Researcher: The target is a lipoyl-binding domain-containing protein from a Candidatus Aminicenantes bacterium: MKKVEHEFVVDNKLLKIFLEKKGEQYVVGVDDDQYTADIKNLSPHIVSLKIEDKVYRVFIARSDDGFFVQCRGDQYFIKDSDQDESEVQGGEERSREDMLKIKSTMPGKVIKIEVSEKQEVRVGQTLAIVEAMKMENEIKSSLQGIVKKIFASEGDLVDSDNPIMELEEKKC

The starting design is an antibody Fv, numbered sequentially along each chain: VH: EVQLVESGGGLVQPGGSLRLSCAASGFDISDYGMSWVRQAPGKGLEWVSVISFNGRTRYADSVKGRFTISRHNSKNTLYLQMNSLRAEDTAVYYCARTIHPNPVWGQGTTVTVSS VL: DIVMTQSPSFLSASVGDRVTITCRASQGIEEFLAWYQQKPGKAPKLLIYAASKLASGVPSRFSGSGSGTEFTLTISSLQPEDFATYYCQQLFESGPKTFGQGTKLEIK

Modelled complex:
């Protein structure tokens, strides 16, 4: 397989990916960084990924907008830039607005809402637990703020088009 | 009271343009995903477009490149700009807030594309 | 897009009958499915969400079941006001929320 270049959007950031197969391994470039990886398919949605002597169990689900990926309890959405006419609306101002309205990155079921309206929250605080791909995922705050409004209840199904809750930044 | 009211439908020739409006009351349109759904005479429901709370848009393949969903948050109004209209676009157009378990649908506005 | 296929397209039944309508998804959608009822000239009305949960104000004779790719809507004792067209809708995809083609229920 020849060297392949591709672009993905991860957490509202555009990443350039270079892929080259060397023997049974892959050489993967991510922007300026390079890695050597061994890949083994464990099931249709589970991949074992070995990078620099560390083994990762990676869960992957396809959506219309890209891929849902879960690794080590962290959840990611990887958008394929060549599959959507709408470009990433990325920008620090837009990313800040996205941080205020909390959503699931994949379709899921709300298991628990850990906070109440008007509650103060800190960076990294768990706001909700959402079951996706049969695994519980913590949705955490990216900022210090106050819970402005909660839209979803425990047991609700959620998607990426509607927020679970909205935060507001702390005022002086 | 939560309510959606569509307007802007009418008769238009093939190749023409039309803009539908959907006025929302009782809730803030910017907090929700909003959709357009259409129904051709005697046919089933067809999803047309959605705009997410964060402004991302998606379209059915049959309208992609011709229709544009948008909103004006201070007017609390959703729009569908329809260009290059075709006979098969003839339908009742509903706007909807389809977050379950509490969906809201308008009563629809009729678009007829005919020479 | 996820294709939703309903069966049957037409159904004729008598008052009091038990009626079952099925919906099949082209791929697994877990429990992300809704059922709607639509009467002529009216907007759709939600009956069932999350595959099996009854919407507010909907009579208990309506029930839903299924997960993954196969789903059913059941009316345990058909009433004259249940004459309508029924649609399933998948809610699994981010963005496209596709509908089944519909099942028209006629009362004998």
């Amino acid at each position: 397989m020849k060297k392949v270049e591709h672009e993905f959007v991860v957490d509202n950031k555009l990443l350039k990916i270079f892929l080259e197969k060397k023997g049974e391994q892959y050489v993967v470039g991510v922007d300026d960084d390079q890695y050597t990886a061994d890949i083994k398919n464990l099931s249709p949605h589970i991949v074992s990924l070995k990078i620099e002597d560390k083994v990762y169990r990676v869960f992957i689900a396809r959506s219309d907008d890209g891929f849902f990926v879960q690794c080590r309890g962290d959840q990611y959405f990887i958008k394929d830039s060549d599959q959507d006419e709408s470009e990433v609306q990325g920008g620090e101002e837009r990313s800040r607005e996205d941080m205020l309205k909390i959503k699931s990155t994949m379709p899921g079921k709300v298991i628990k809402i850990e906070v109440s309206e008007k509650q103060e929250v800190r960076v990294g605080q768990t706001l909700a637990i959402v079951e996706a791909m049969k695994m519980e995922n913590e949705i955490k705050s990216s900022l210090q703020g106050i819970v402005k409004k909660i839209f979803a209840s425990e047991g609700d199904l959620v998607d990426s088009d509607n927020p679970i809750m909205e935060l507001e930044e702390k005022k002086c | 009271e939560v309510q959606l009211v569509e307007s802007g439908g009418g008769l238009v020739q093939p190749g023409g343009s039309l803009r539908l409006s959907c006025a929302a009351s009782g809730f803030d349109i910017s907090d929700y995903g909003m959709s357009w759904v259409r129904q051709a005479p005697g046919k089933g429901l067809e999803w047309v477009s959605v705009i997410s709370f964060n402004g991302r848009t998606r379209y059915a393949d049959s309208v992609k490149g011709r229709f544009t969903i948008s909103r004006h948050n201070s007017k609390n109004t959703l729009y569908l700009q329809m260009n290059s209209l075709r006979a098969e676009d003839t339908a009742v157009y509903y706007c909807a807030r389809t977050i379950h378990p509490n969906p809201v649908w308008g009563q629809g506005t009729t678009v007829t594309v005919s020479s | 897009d996820i294709v939703m296929t309903q069966s049957p397209s037409f159904l004729s039944a008598s008052v009091g009958d038990r009626v079952t309508i099925t919906c099949r998804a082209s791929q697994g959608i877990e429990e992300f499915l809704a059922w709607y009822q639509q009467k002529p000239g009216k907007a759709p009305k939600l009956l069932i969400y999350a595959a099996s949960k009854l919407a507010s104000g909907v009579p208990s004779r309506f029930s839903g079941s299924g997960s993954g790719t196969e789903f059913t809507l059941t009316i345990s004792s058909l009433q004259p006001e249940d004459f309508a067209t029924y649609y399933c809708q998948q809610l699994f995809e981010s963005g496209p929320k596709t509908f089944g083609q519909g099942t028209k229920l006629e009362i004998k």

How does it sit?

Modeller: Structures and outcomes here are computed, not measured, reflecting how a prediction model rates each variant's interface. Heavy Phe53 lies against target Lys101, Lys103 and Asp161 through Pro163, while heavy Gly33 makes backbone hydrogen bonds nearby. Light Phe32 covers target Pro107, Gly108 and Leu157. Salt bridges join heavy Asp31 to target Lys101, light Glu31 to target Lys109, and light Lys97 to target Asp159.

Researcher: What does arginine in place of light Gly95 do?

Modeller: This CDR-L3 glycine has no lasting target contact. Predicted binding is unchanged, so the start remains the working design. The arginine only grazes target Asp64, and light Glu30 and Phe92 settle against target Met133 without evident benefit.

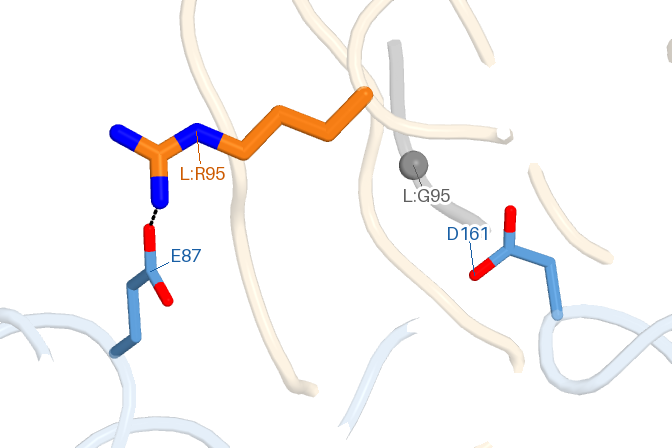
Arginine (orange) in place of light Gly95 (gray), with target Glu87 and Asp161 (blue). Only one of the repeated predictions is pictured each time, with dashes for its possible hydrogen bonds; the text counts only contacts that most of the models share.

Researcher: And leucine in place of heavy Gly33?

Modeller: The backbone of this CDR-H1 glycine hydrogen-bonds to target Asp161 and Asn162. The mutant ranks far lower and cannot be placed reliably. Such a close backbone approach probably leaves no room for leucine.

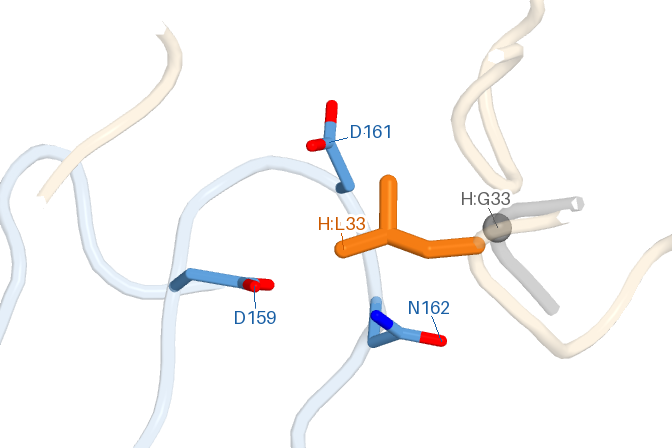
Leucine in place of heavy Gly33, overlaid on the earlier pose, with target Asp159, Asp161 and Asn162.

Researcher: What about phenylalanine in place of light Glu93?

Modeller: The glutamate, in CDR-L3, has no regular partner on the target. This mutant ranks about level. The ring and light Glu30 both meet target Met133, but light Lys97 loses its salt bridge to target Asp159, so gain and loss may cancel.

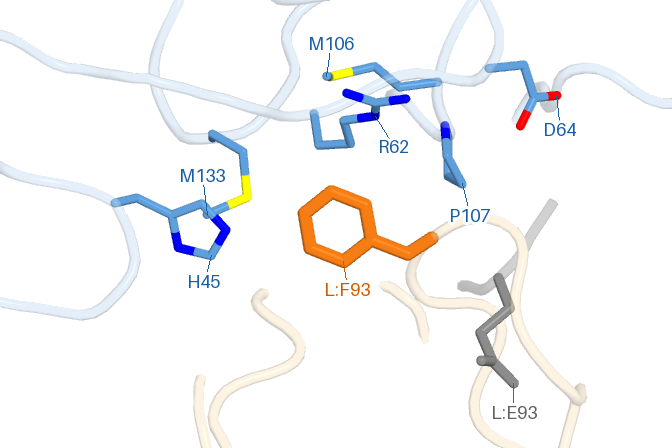
Phenylalanine in place of light Glu93, with target Met106, Pro107 and Met133.

Researcher: Aspartate in place of heavy Asn54?

Modeller: That CDR-H2 asparagine brushes target Arg94, Asp98 and Lys103. Predicted binding is improved, and the swap enters the working design. The aspartate forms a salt bridge with target Lys103, the pose shifts, and heavy Arg56 hydrogen-bonds to the backbone of target Ser160. A negative charge likely suits the neighboring basic side chains.

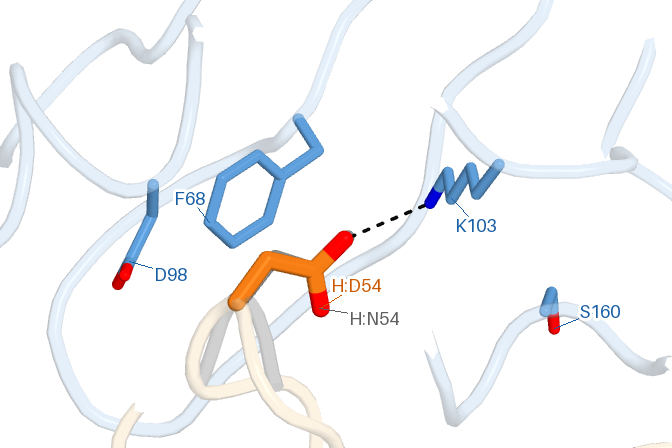
Aspartate in place of heavy Asn54, with target Asp98, Lys103 and Ser160.

Researcher: How does glutamate in place of heavy Ile99 fare?

Modeller: The isoleucine, in CDR-H3, rests against target Asn162. The swap is computed to be strongly unfavorable, with no dependable pose. Target Asp159 and Asp161 make this stretch acidic, so it may repel the added charge.

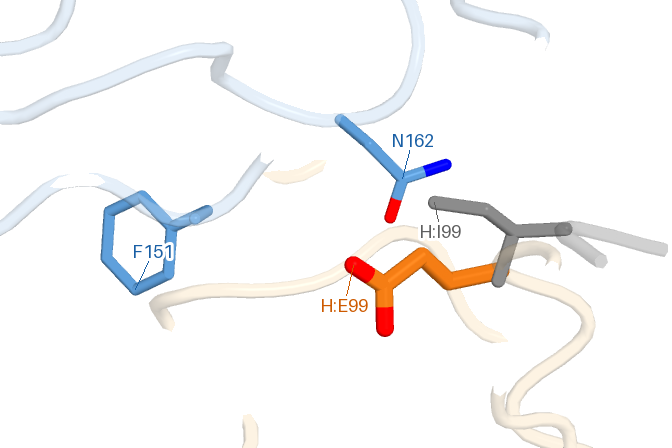
Glutamate in place of heavy Ile99, with target Phe151 and Asn162.

Researcher: And tryptophan in place of heavy Phe53?

Modeller: This is the CDR-H2 ring against target Lys101, Lys103 and Asp161 through Pro163. The mutant is a poorer predicted binder. Tryptophan keeps those contacts and adds a hydrogen bond to the target Ser160 backbone, but target Lys101 loses its hydrogen bond with heavy Ser30 and its salt bridge with heavy Asp31. The larger ring may displace that lysine.

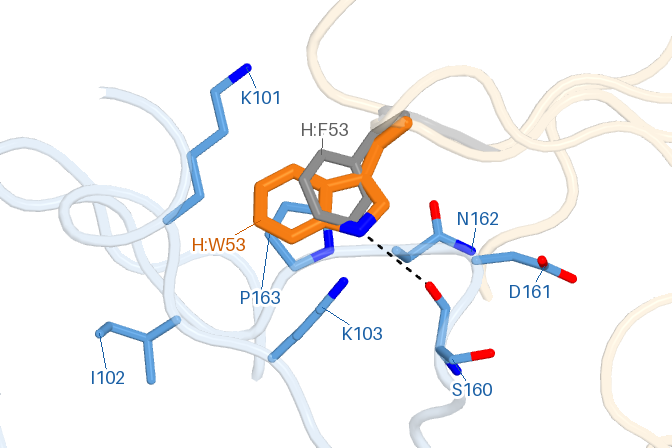
Tryptophan in place of heavy Phe53, with target Lys101, Lys103 and Ser160 through Pro163.

Researcher: What about asparagine in place of heavy Ile99, together with proline in place of light Phe32?

Modeller: The isoleucine touches target Asn162, and the CDR-L1 phenylalanine covers target Pro107, Gly108 and Leu157. Predicted binding is sharply reduced, and the pose becomes uncertain. Proline could distort its loop, or asparagine could cost packing, but neither swap can be blamed alone.

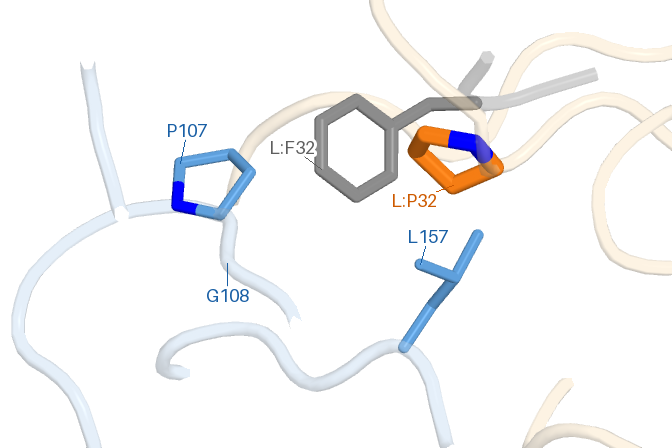
Proline in place of light Phe32, overlaid on the earlier pose, with target Pro107, Gly108 and Leu157.

Researcher: Threonine in place of heavy Ser52?

Modeller: This CDR-H2 serine sits against target Asp161. The mutant is expected to be a weaker binder. Threonine keeps the contact but the pose moves, perhaps because its extra methyl group crowds the site.

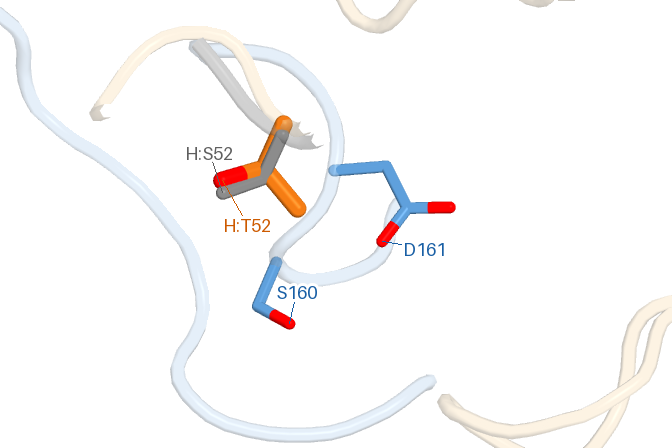
Threonine in place of heavy Ser52, with target Ser160 and Asp161.

Researcher: And threonine in place of light Ser94?

Modeller: In the working design, this CDR-L3 serine hydrogen-bonds to target Ser160. Predicted binding stays much the same. In a shifted pose, threonine only skims target Ser160 and Asp161, suggesting that this hydrogen bond is dispensable.

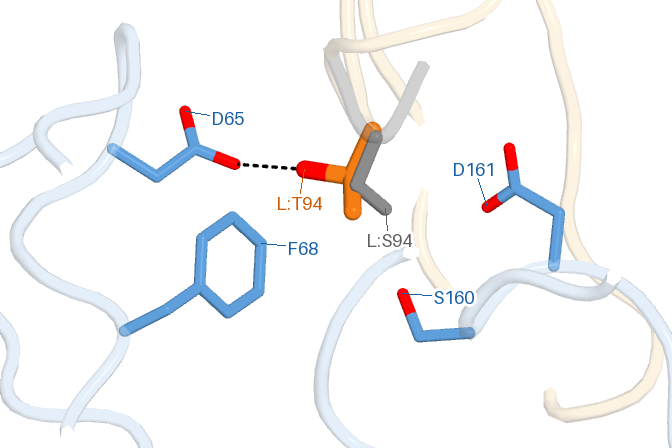
Threonine in place of light Ser94, with target Ser160 and Asp161.

Researcher: What happens with phenylalanine in place of light Gly95?

Modeller: The glycine now just reaches target Asp161. The swap is computed to be neutral. The pose changes and the ring finds no stable partner, so it probably lies outside the interface.

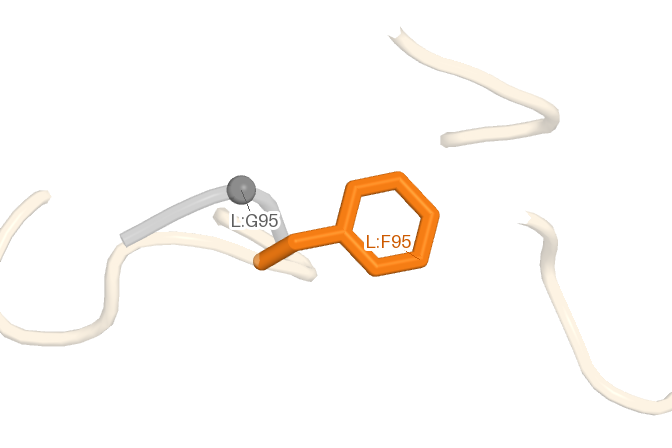
Phenylalanine in place of light Gly95, with no target residue near enough to show.

Researcher: Glycine in place of heavy Ser52?

Modeller: This removes the side chain resting on target Asp161. The ranking hardly moves, and serine stays. Glycine makes only faint contact there, and heavy Arg56 loses its hydrogen bond to target Ser160. Taken with the threonine mutant, this suggests that smallness matters more than the hydroxyl.

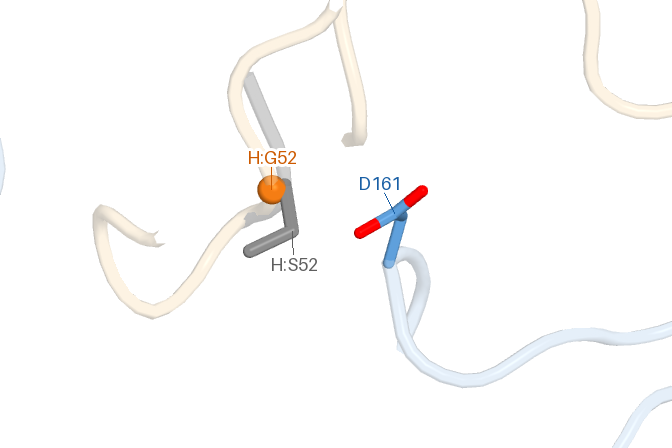
Glycine in place of heavy Ser52, with target Asp161.

Researcher: How about aspartate in place of light Ser94, plus threonine in place of light Lys97?

Modeller: In CDR-L3, the serine hydrogen-bonds to target Ser160 and the lysine pairs with target Asp159. The mutant ranks lower and has no trustworthy pose. Adding an acid while removing a base plausibly suits this acidic loop badly, though the effects cannot be separated.

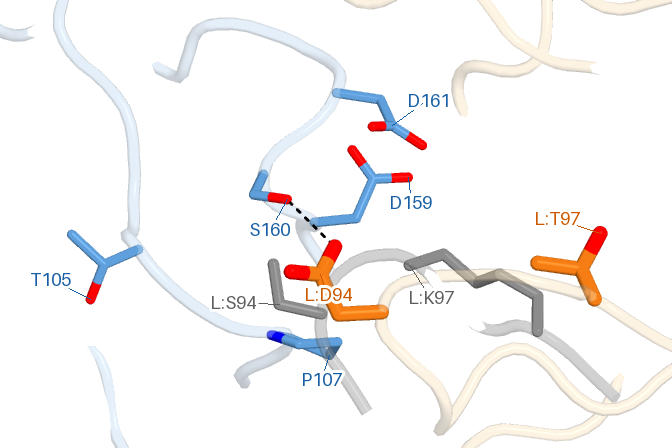
Aspartate in place of light Ser94 and threonine in place of light Lys97, with target Asp159, Ser160 and Asp161.

Researcher: And leucine in place of light Phe32?

Modeller: The ring lies over target Pro107, Gly108 and Leu157. This mutant is a better predicted binder and becomes the working design. Leucine covers the same residues. Light Glu30 gains packing and a hydrogen bond to the backbone at target Met133, while light Lys53 loses its bond to the target Gly155 backbone. A smaller hydrophobic side chain may fit the patch more comfortably.

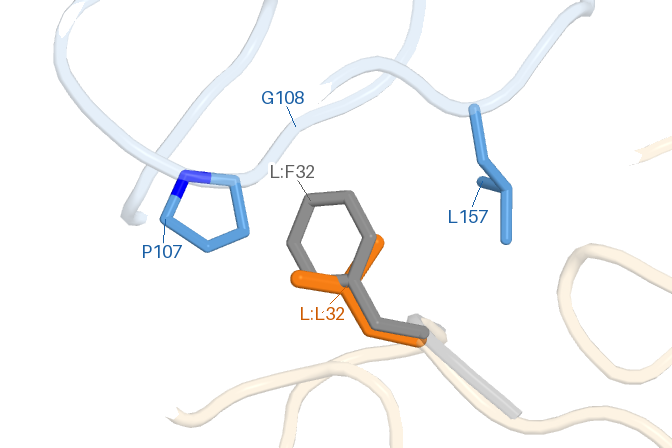
Leucine in place of light Phe32, with target Pro107, Gly108 and Leu157.

Researcher: Threonine in place of heavy Gly33?

Modeller: The glycine still bonds through its backbone to target Asp161 and Asn162. Predicted binding is greatly reduced, and no reliable pose emerges. Since leucine fares similarly, the site seems to need glycine's small size or backbone freedom.

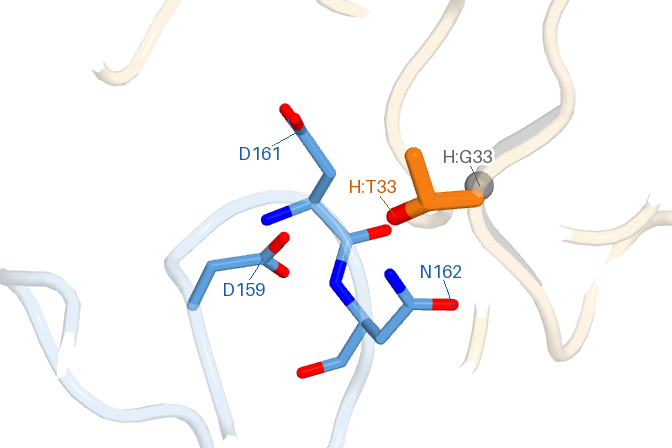
Threonine in place of heavy Gly33, overlaid on the earlier pose, with target Asp159, Asp161 and Asn162.

Researcher: What about alanine in place of heavy Gly55, with threonine in place of heavy Ile99?

Modeller: The CDR-H2 glycine has no consistent target contact, and the isoleucine by now only grazes target Asn162. The mutant ranks higher, so both swaps join the working design. Alanine likewise finds no partner and threonine grazes the same residue, so the contacts neither explain the gain nor show which swap supplies it.

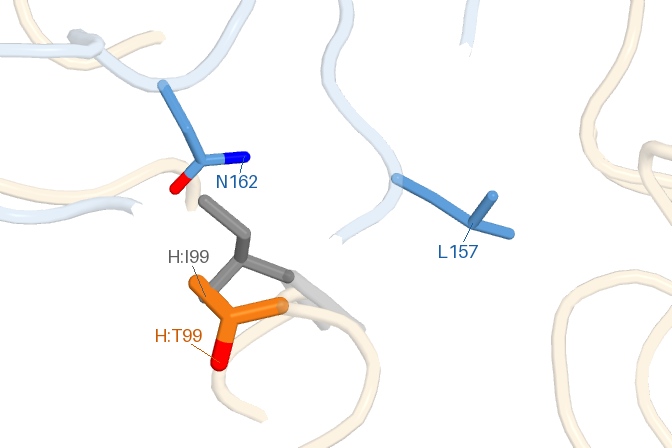
Threonine in place of heavy Ile99, with target Leu157 and Asn162.

Researcher: Glycine in place of light Ser94?

Modeller: The serine now lightly touches target Asp64, Pro107, Ser160 and Asp161. The swap is computed to be unfavorable. Glycine merely brushes target Phe68. As threonine is tolerated here, a small side chain may help hold the loop's shape.

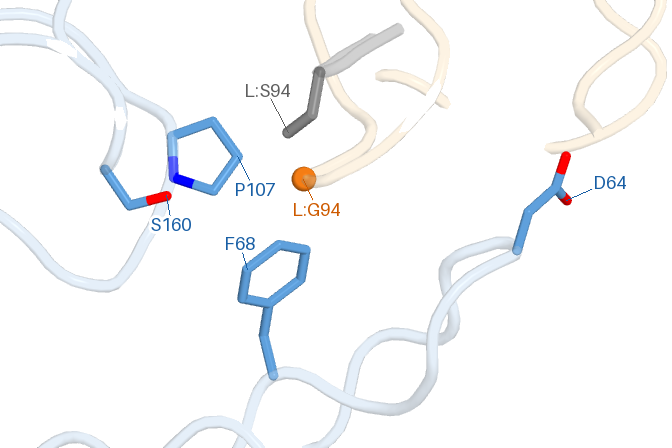
Glycine in place of light Ser94, with target Asp64, Phe68, Pro107 and Ser160.

Researcher: And tryptophan in place of heavy Phe53, on this working design?

Modeller: Phenylalanine still contacts target Lys101, Lys103 and Asp161 through Pro163. The mutant is expected to be a much weaker binder. Tryptophan keeps these contacts except for target Lys103. Heavy Ser30 and Asp31 again lose their bonds to target Lys101, and heavy Asp54 comes off target Asp98. The bigger ring apparently disrupts its neighbors.

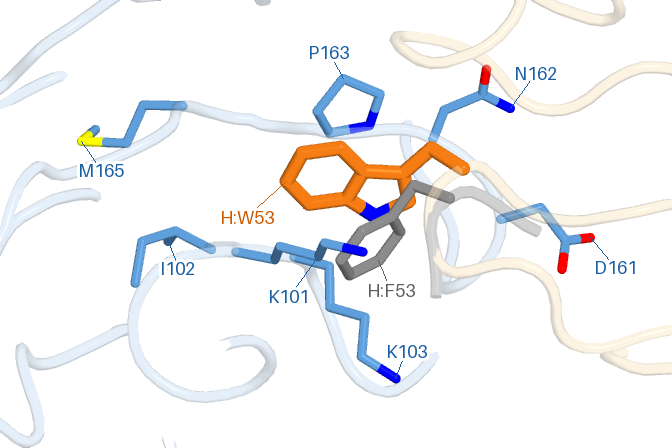
Tryptophan in place of heavy Phe53, with target Lys101, Lys103 and Asp161 through Pro163.

Researcher: Which design is best overall?

Modeller: The one carrying heavy Asp54, Ala55 and Thr99 with light Leu32. It ranks far above the start, and its interface is predicted with moderate confidence: VH: EVQLVESGGGLVQPGGSLRLSCAASGFDISDYGMSWVRQAPGKGLEWVSVISFDARTRYADSVKGRFTISRHNSKNTLYLQMNSLRAEDTAVYYCARTTHPNPVWGQGTTVTVSS VL: DIVMTQSPSFLSASVGDRVTITCRASQGIEELLAWYQQKPGKAPKLLIYAASKLASGVPSRFSGSGSGTEFTLTISSLQPEDFATYYCQQLFESGPKTFGQGTKLEIK

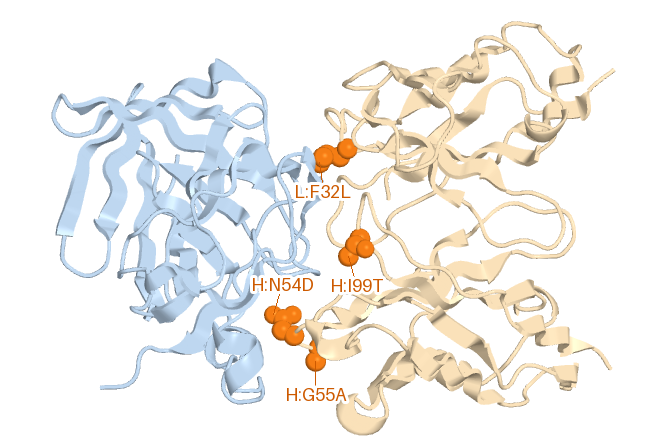
The final complex, with the target pale blue, the binder pale orange and the changed side chains as orange spheres.

Researcher: So what does this target want from a binder?

Modeller: The predictions favor a close fit around target Asp159 through Pro163. That means glycine at heavy 33 for backbone hydrogen bonds, serine or glycine at heavy 52, and phenylalanine at heavy 53. On the patch formed by target Pro107, Gly108 and Leu157, they prefer leucine to phenylalanine at light 32.

They also favor matched charges. In the final model, heavy Asp54 pairs with target Arg94 and Lys103, heavy Asp31 with target Lys101, and light Glu31 with target Lys109. Heavy Arg56 and Arg58 meet target Asp161, and light Lys97 meets target Asp159. Of these, only heavy Asp54 is supported by a single swap. Heavy Ala55 and Thr99 are favored as a pair.

The predictions argue against enlarging heavy 33, 52 or 53, against glycine at light 94, and against making the binder more negative where it faces the target's acidic loop. Added bulk at light 93 or 95 brings no predicted gain.